Binder substitutions against excinuclease ABC subunit C

The target is excinuclease ABC subunit C from Bacteroidota.

Target sequence: MKFYFYILFSKNLDTYYLGHTGETLEERLRKHNSNHKGFTAKAKDWKIAYFETFPSKSQAYQREVEVKKIKSRKYIETLISSYR

Starting minibinder: NKEELFEIQKEKIEKFIEENGKLSEEEVLDILADIKDEYEDYDEEFIDEIFIKLYDLVMKKIKNQ

Predicted starting complex, target first:
Amino acid sequence: MKFYFYILFSKNLDTYYLGHTGETLEERLRKHNSNHKGFTAKAKDWKIAYFETFPSKSQAYQREVEVKKIKSRKYIETLISSYR
Amino acid sequence: NKEELFEIQKEKIEKFIEENGKLSEEEVLDILADIKDEYEDYDEEFIDEIFIKLYDLVMKKIKNQ
């Protein structure tokens, strides 16, 4: 079973969205781009910019919190540039 | 408001921990993640501030068990 920490980018908003999921990333992205409520409803051009895979939901969430605490767009962009 | 939501969720998670005895770090984090998922429709900056504080409080509490 796979869980993900992920970062989405919207060019229209010029901003990132961070989350975790136990769904496939494609399924999660589709929901964000079709959502009419919440933060991601502000745009329809979300793309997966970065992800990490974890064996548990708690590990993926812990990673999400860790990255969010840094509060640095530059750090997020450093993660994205390290993407394989 | 942020303070009210924080206190409501803090009380819920603290009560859950108390009622269920010793919970592992993984179990508590799963609960926090599930609660946070309910707020996916809220403003992210508002929600992040609340749940980062809850995360820190809960993790400190588990370490002290």

All structures here are modelled, and every effect on binding is predicted from those models rather than measured.

What does K36→H do in the binder's second helix, where the lysine rests on target Y61 and forms a salt bridge with target E64, close to target K68?

Result: Predicted affinity is higher, and this variant becomes the parent for further substitutions. Histidine packs against target Y61 and hydrogen-bonds to it, while binder L32, D37 and Y55 gain contacts. The new bond and relief of repulsion from target K68 probably outweigh the lost salt bridge.

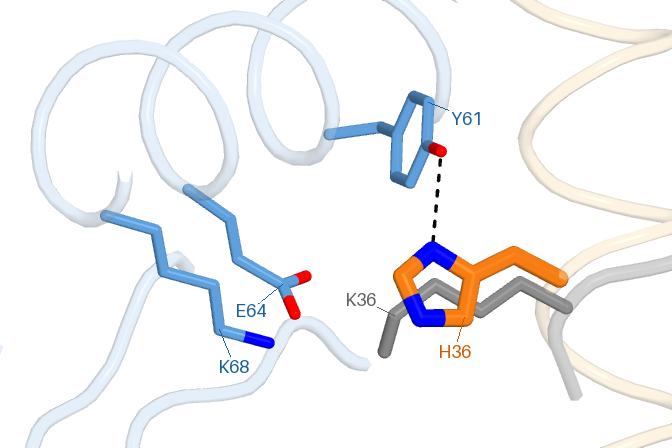
Binder K36→H, with the old side chain in gray, the new in orange, and target Y61, E64 and K68 in blue. These views use one predicted model apiece and draw its polar contacts as dashes; only those that persist from model to model count as bonds in the text.

How do D34→W, H36→W, D48→G and I52→D fare together? Binder D34 and D48 pair with target K57 and K68 respectively, H36 bonds to target Y61, and I52 lies against target K68 and K69.

Result: The set is predicted to be very damaging, and no reliable binding arrangement emerges. Losing salt bridges and placing glycine in a helix could both contribute.

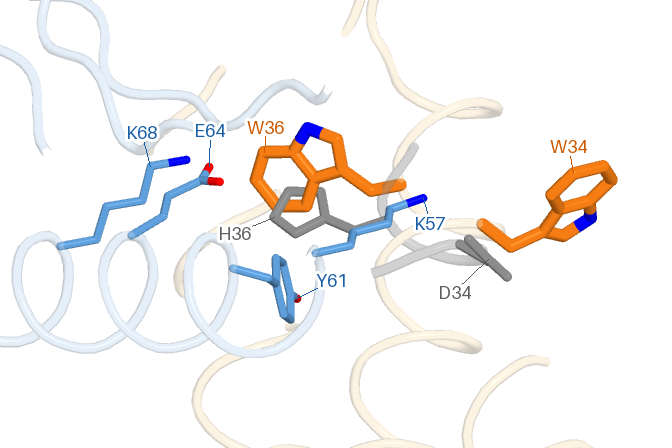
H36→W and D34→W laid onto the parent's pose, with target K57, Y61, E64 and K68.

What about D30→E, D41→K, Y42→F and I52→W? Binder D30 bonds to the backbone of target S58, D41 meets target K37 and G38, Y42 grazes target G38 and F39, and I52 contacts target K68 and K69.

Result: Predicted affinity is far lower, with no dependable placement on the target. A lysine beside target K37 may be repelled, and tryptophan may crowd binder position 52.

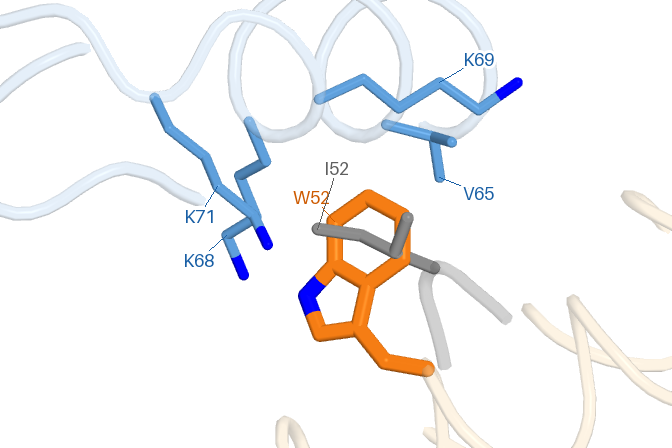
I52→W with target V65, K68, K69 and K71.

What follows from D48→I alone, in the binder's third helix, where aspartate both touches target K68 and pairs with its charge?

Result: This substitution is expected to hurt. Isoleucine still touches target K68 but cannot form the salt bridge, and binder E44 and Y55 lose contacts. Charge pairing seems to matter here beyond simple packing.

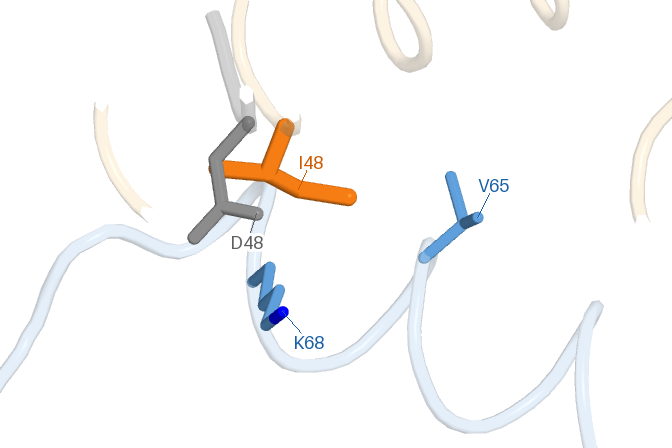
D48→I with target V65 and K68.

How does the binder respond to L29→I, D30→L and E44→S? Its L29 sits against target S58 and Q62, D30 bonds to the backbone of target S58, and E44 rests on target Y17 and F39.

Result: The combination is predicted to be advantageous and is carried forward. I29 adds target Y61 to its contacts, L30 lies along target K57, and S44 keeps only target F39, while binder L32 and Y55 lose some contacts. Leucine may suit the lysine's hydrocarbon stem, though no substitution can be credited alone.

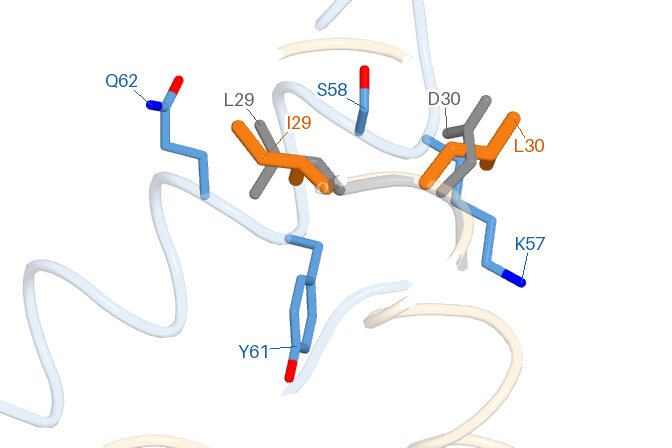
L29→I and D30→L with target K57, S58, Y61 and Q62.

What does H36→W do by itself, replacing the histidine that packs against and hydrogen-bonds to target Y61?

Result: Predicted affinity is much lower. Tryptophan spreads over target Y61, V65 and K68, but the hydrogen bond disappears and binder A33 leaves target K57. The large ring probably shifts the helix, so broader contact need not mean a better fit.

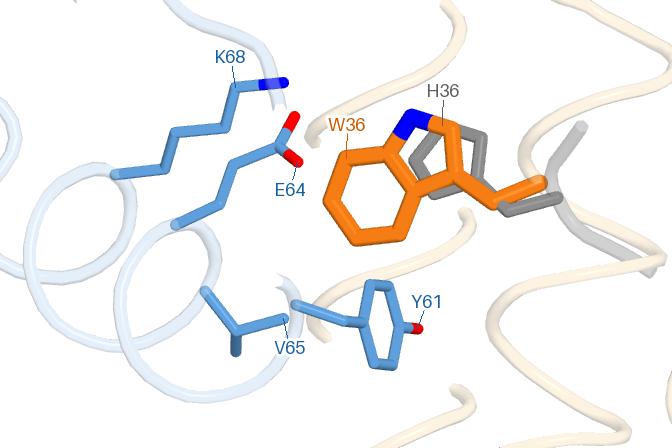
H36→W with target Y61, E64, V65 and K68.

What happens with I29→T, L32→I, A33→W and H36→K? All four binder positions meet target Y61, L32 only faintly. I29 also touches target S58 and Q62, and A33 touches target K57.

Result: These are expected to hurt badly, and the binder's position becomes uncertain. Tryptophan may not fit where alanine did, although the other substitutions cloud that reading.

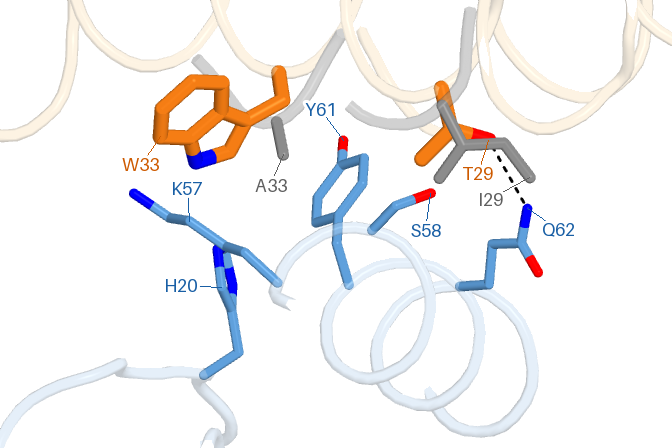
A33→W and I29→T with target H20, K57, S58, Y61 and Q62.

What if E26→K joins the reversions L30→D and H36→K? Binder E26 hydrogen-bonds to target S58, L30 lies along target K57, and H36 bonds to target Y61.

Result: Predicted affinity is lower than the parent's. K26 only brushes target S56 and S58, D30 regains its bond to the target backbone, and K36 again pairs with target E64 beside the like charge of target K68. This agrees with the earlier preference for histidine, without isolating it.

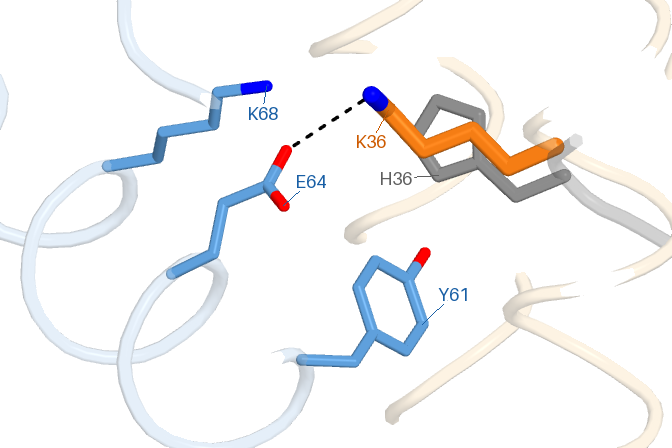
H36→K with target Y61, E64 and K68.

How do E26→H, A33→L and D37→N compare with the parent? Binder E26 bonds to target S58, A33 nestles against target K57 and Y61, and D37 bonds to target H20 while pairing with target K57.

Result: The variant is predicted to be highly damaging to binding. H26 and L33 keep the same partners, but N37 scarcely reaches target K57, and binder L30 and D34 lose their hold on it. Added bulk and lost charge plausibly disrupt the cluster around that lysine.

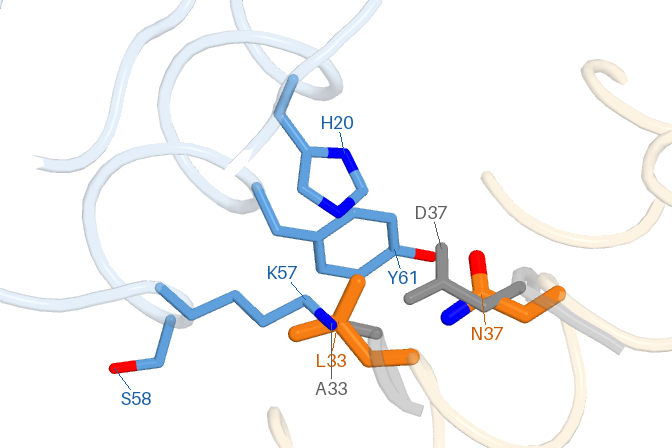
A33→L and D37→N with target H20, K57, S58 and Y61.

What is the effect of I31→V, at a position in the binder's second helix without stable target contact?

Result: It is predicted to be tolerated, with essentially no change, and the parent stays. Valine also makes no lasting contact, which may explain the indifference, although binder I29 loses touch with target Y61.

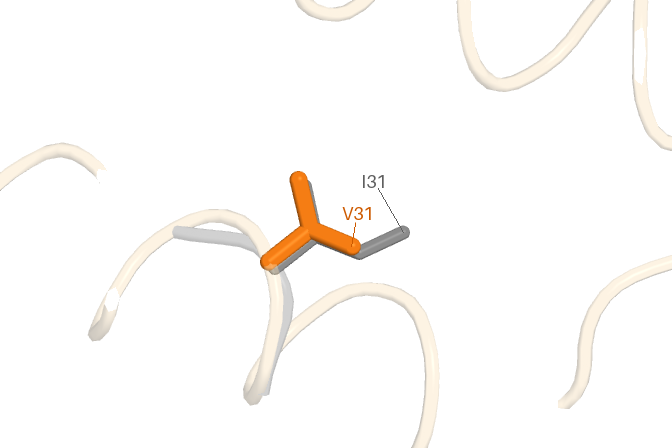
I31→V, with no target residue near enough to draw.

And Q9→E, in the binder's first helix, where glutamine likewise has no stable target contact?

Result: This is expected to help, and E9 joins the parent. Glutamate gains no lasting contact, and binder D41 loses its backbone bond to target G38, so the contacts do not explain the gain. Long-range attraction to the lysine-rich site is one possibility.

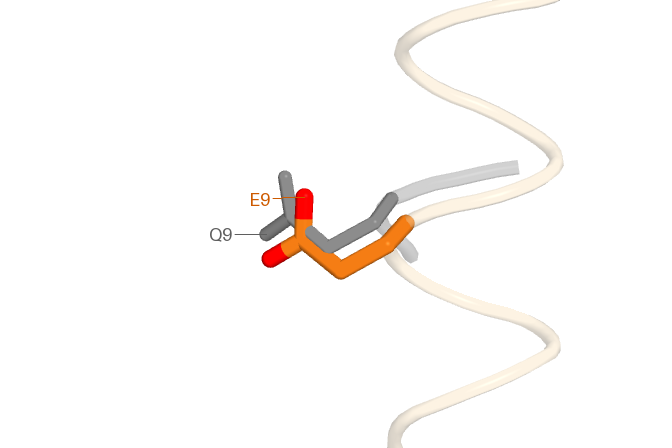
Q9→E, with no target residue close enough to show.

What comes of D34→P, at a residue in the binder's second helix that forms a salt bridge with target K57?

Result: Predicted affinity is sharply lower. Proline makes no consistent target contact. Besides removing the charge, it lacks the backbone hydrogen that helical bonding needs, so it probably distorts the helix.

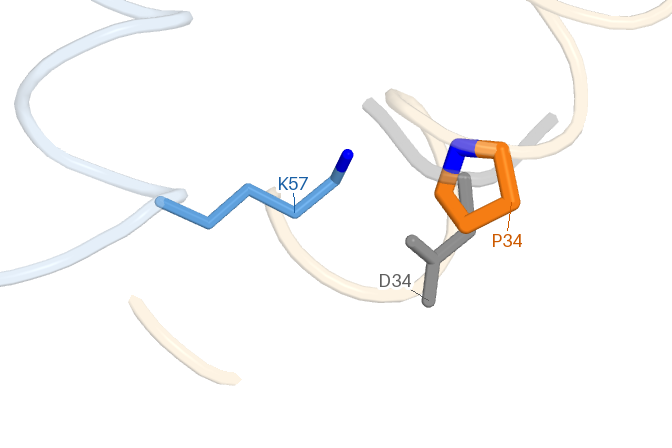
D34→P with target K57.

Where do D37→H, D41→Y and I52→D lead? Binder D37 engages target H20 and K57, loop residue D41 touches target K37, and I52 lies against target K68 and K69.

Result: Together they are expected to hurt greatly, and no convincing complex is modelled. Losing the salt bridge at binder position 37 or the nonpolar packing at 52 could be responsible.

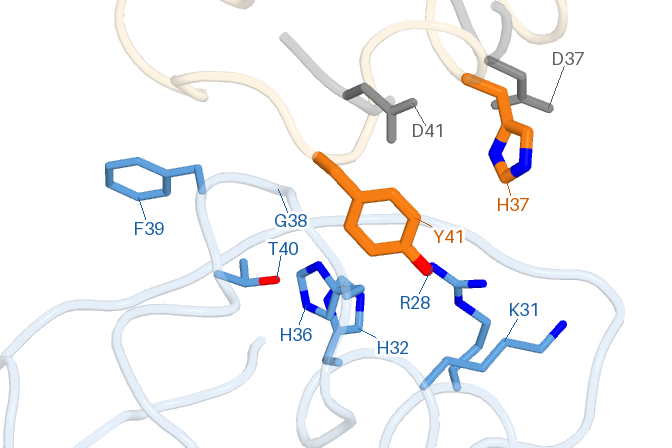
D41→Y and D37→H with target R28, H32, G38, F39 and their neighbours.

What do F16→Y, D34→Y, I35→M and V58→A bring? Of these binder residues, only D34 has a regular target contact, its salt bridge with K57.

Result: Predicted affinity is higher, and all four enter the parent. Y34 lies against target K57, while the other three still lack lasting contacts. Binder D41 recovers its backbone bond to target G38, and D37 loses its bond to target H20. Ring packing may compensate for the salt bridge, but changes within the binder could matter too.

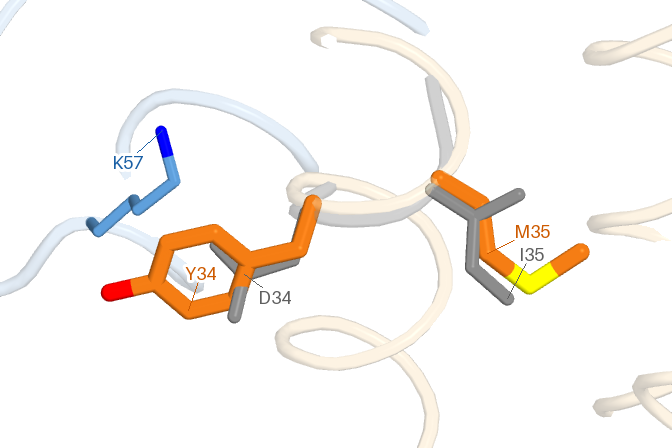
D34→Y and I35→M with target K57.

How about A33→V, E40→F, F51→H and Y55→F? Binder A33 contacts target K57 and Y61, E40 pairs with target R28, and F51 skims target Y61. Binder Y55 rests on target Q62 and V65, hydrogen-bonding to the former.

Result: The set is predicted to be severely damaging, leaving no trustworthy pose. The phenylalanines can supply neither the salt bridge nor the hydrogen bond, and valine may crowd binder position 33.

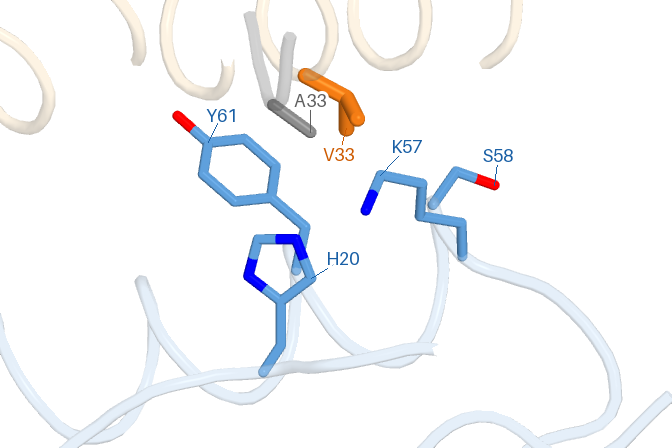
A33→V with target H20, K57, S58 and Y61.

What changes with I29→V, A33→L and S44→G? Binder I29 touches target S58 and Q62, A33 touches target K57 and Y61, and S44 touches target F39.

Result: Predicted affinity is far lower. V29 keeps its partners and L33 adds target S58, but binder E26, L30, Y34 and G44 all lose contacts. Leucine may wedge the second helix away from the target, as the earlier variant containing it also suggests.

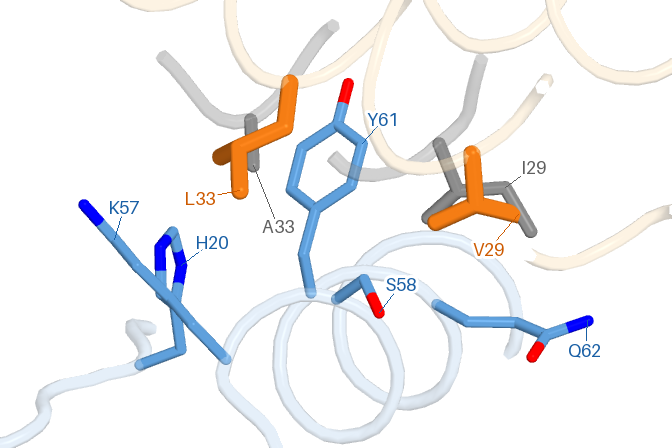
A33→L and I29→V with target H20, K57, S58, Y61 and Q62.

The best design overall carries Q9→E, F16→Y, L29→I, D30→L, D34→Y, I35→M, K36→H, E44→S and V58→A. Its interface is confidently modelled, and its predicted affinity is far higher than the starting design's.

Final sequence: NKEELFEIEKEKIEKYIEENGKLSEEEVILILAYMHDEYEDYDSEFIDEIFIKLYDLAMKKIKNQ

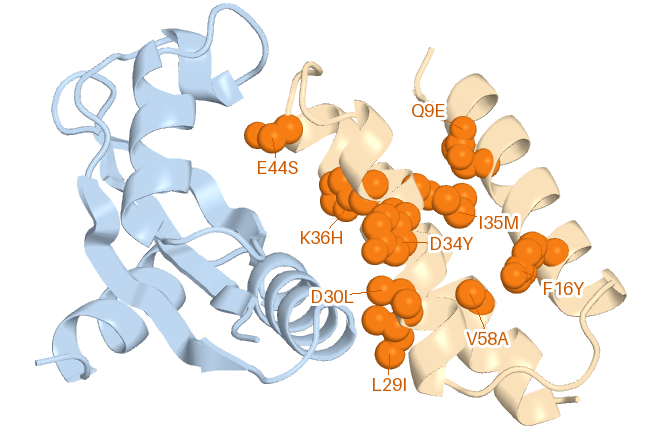
The final complex, with the target in pale blue, the binder in pale orange and the substituted side chains as orange spheres.

What does this target want from a binder? The predictions favor an unbroken helix fitted closely against target K57, S58, Y61 and Q62. The clearest side-chain preference is histidine at binder position 36, which hydrogen-bonds to target Y61 and outperforms both lysine and tryptophan. Around target K57, the favored binder combines packing from L30, A33 and Y34 with a negative charge at D37, while its E26 and I29 meet target S58. Alanine looks safest at binder position 33, though larger residues appear only alongside other substitutions.

Elsewhere, the predictions favor aspartate at binder position 48, facing target K68. The best design also keeps acidic E40 and D56 opposite target R28 and K69, D41 and S44 along the target loop from K37 to F39, nonpolar I52 against target K68 and K69, and Y55 bonded to target Q62. Away from the interface, binder E9 is expected to help.

In the binder, the predictions argue against proline at 34, lysine or tryptophan at 36, and isoleucine at 48. Less certainly, they discourage bulk at 33, loss of the acid at 37, and aspartate or tryptophan at 52.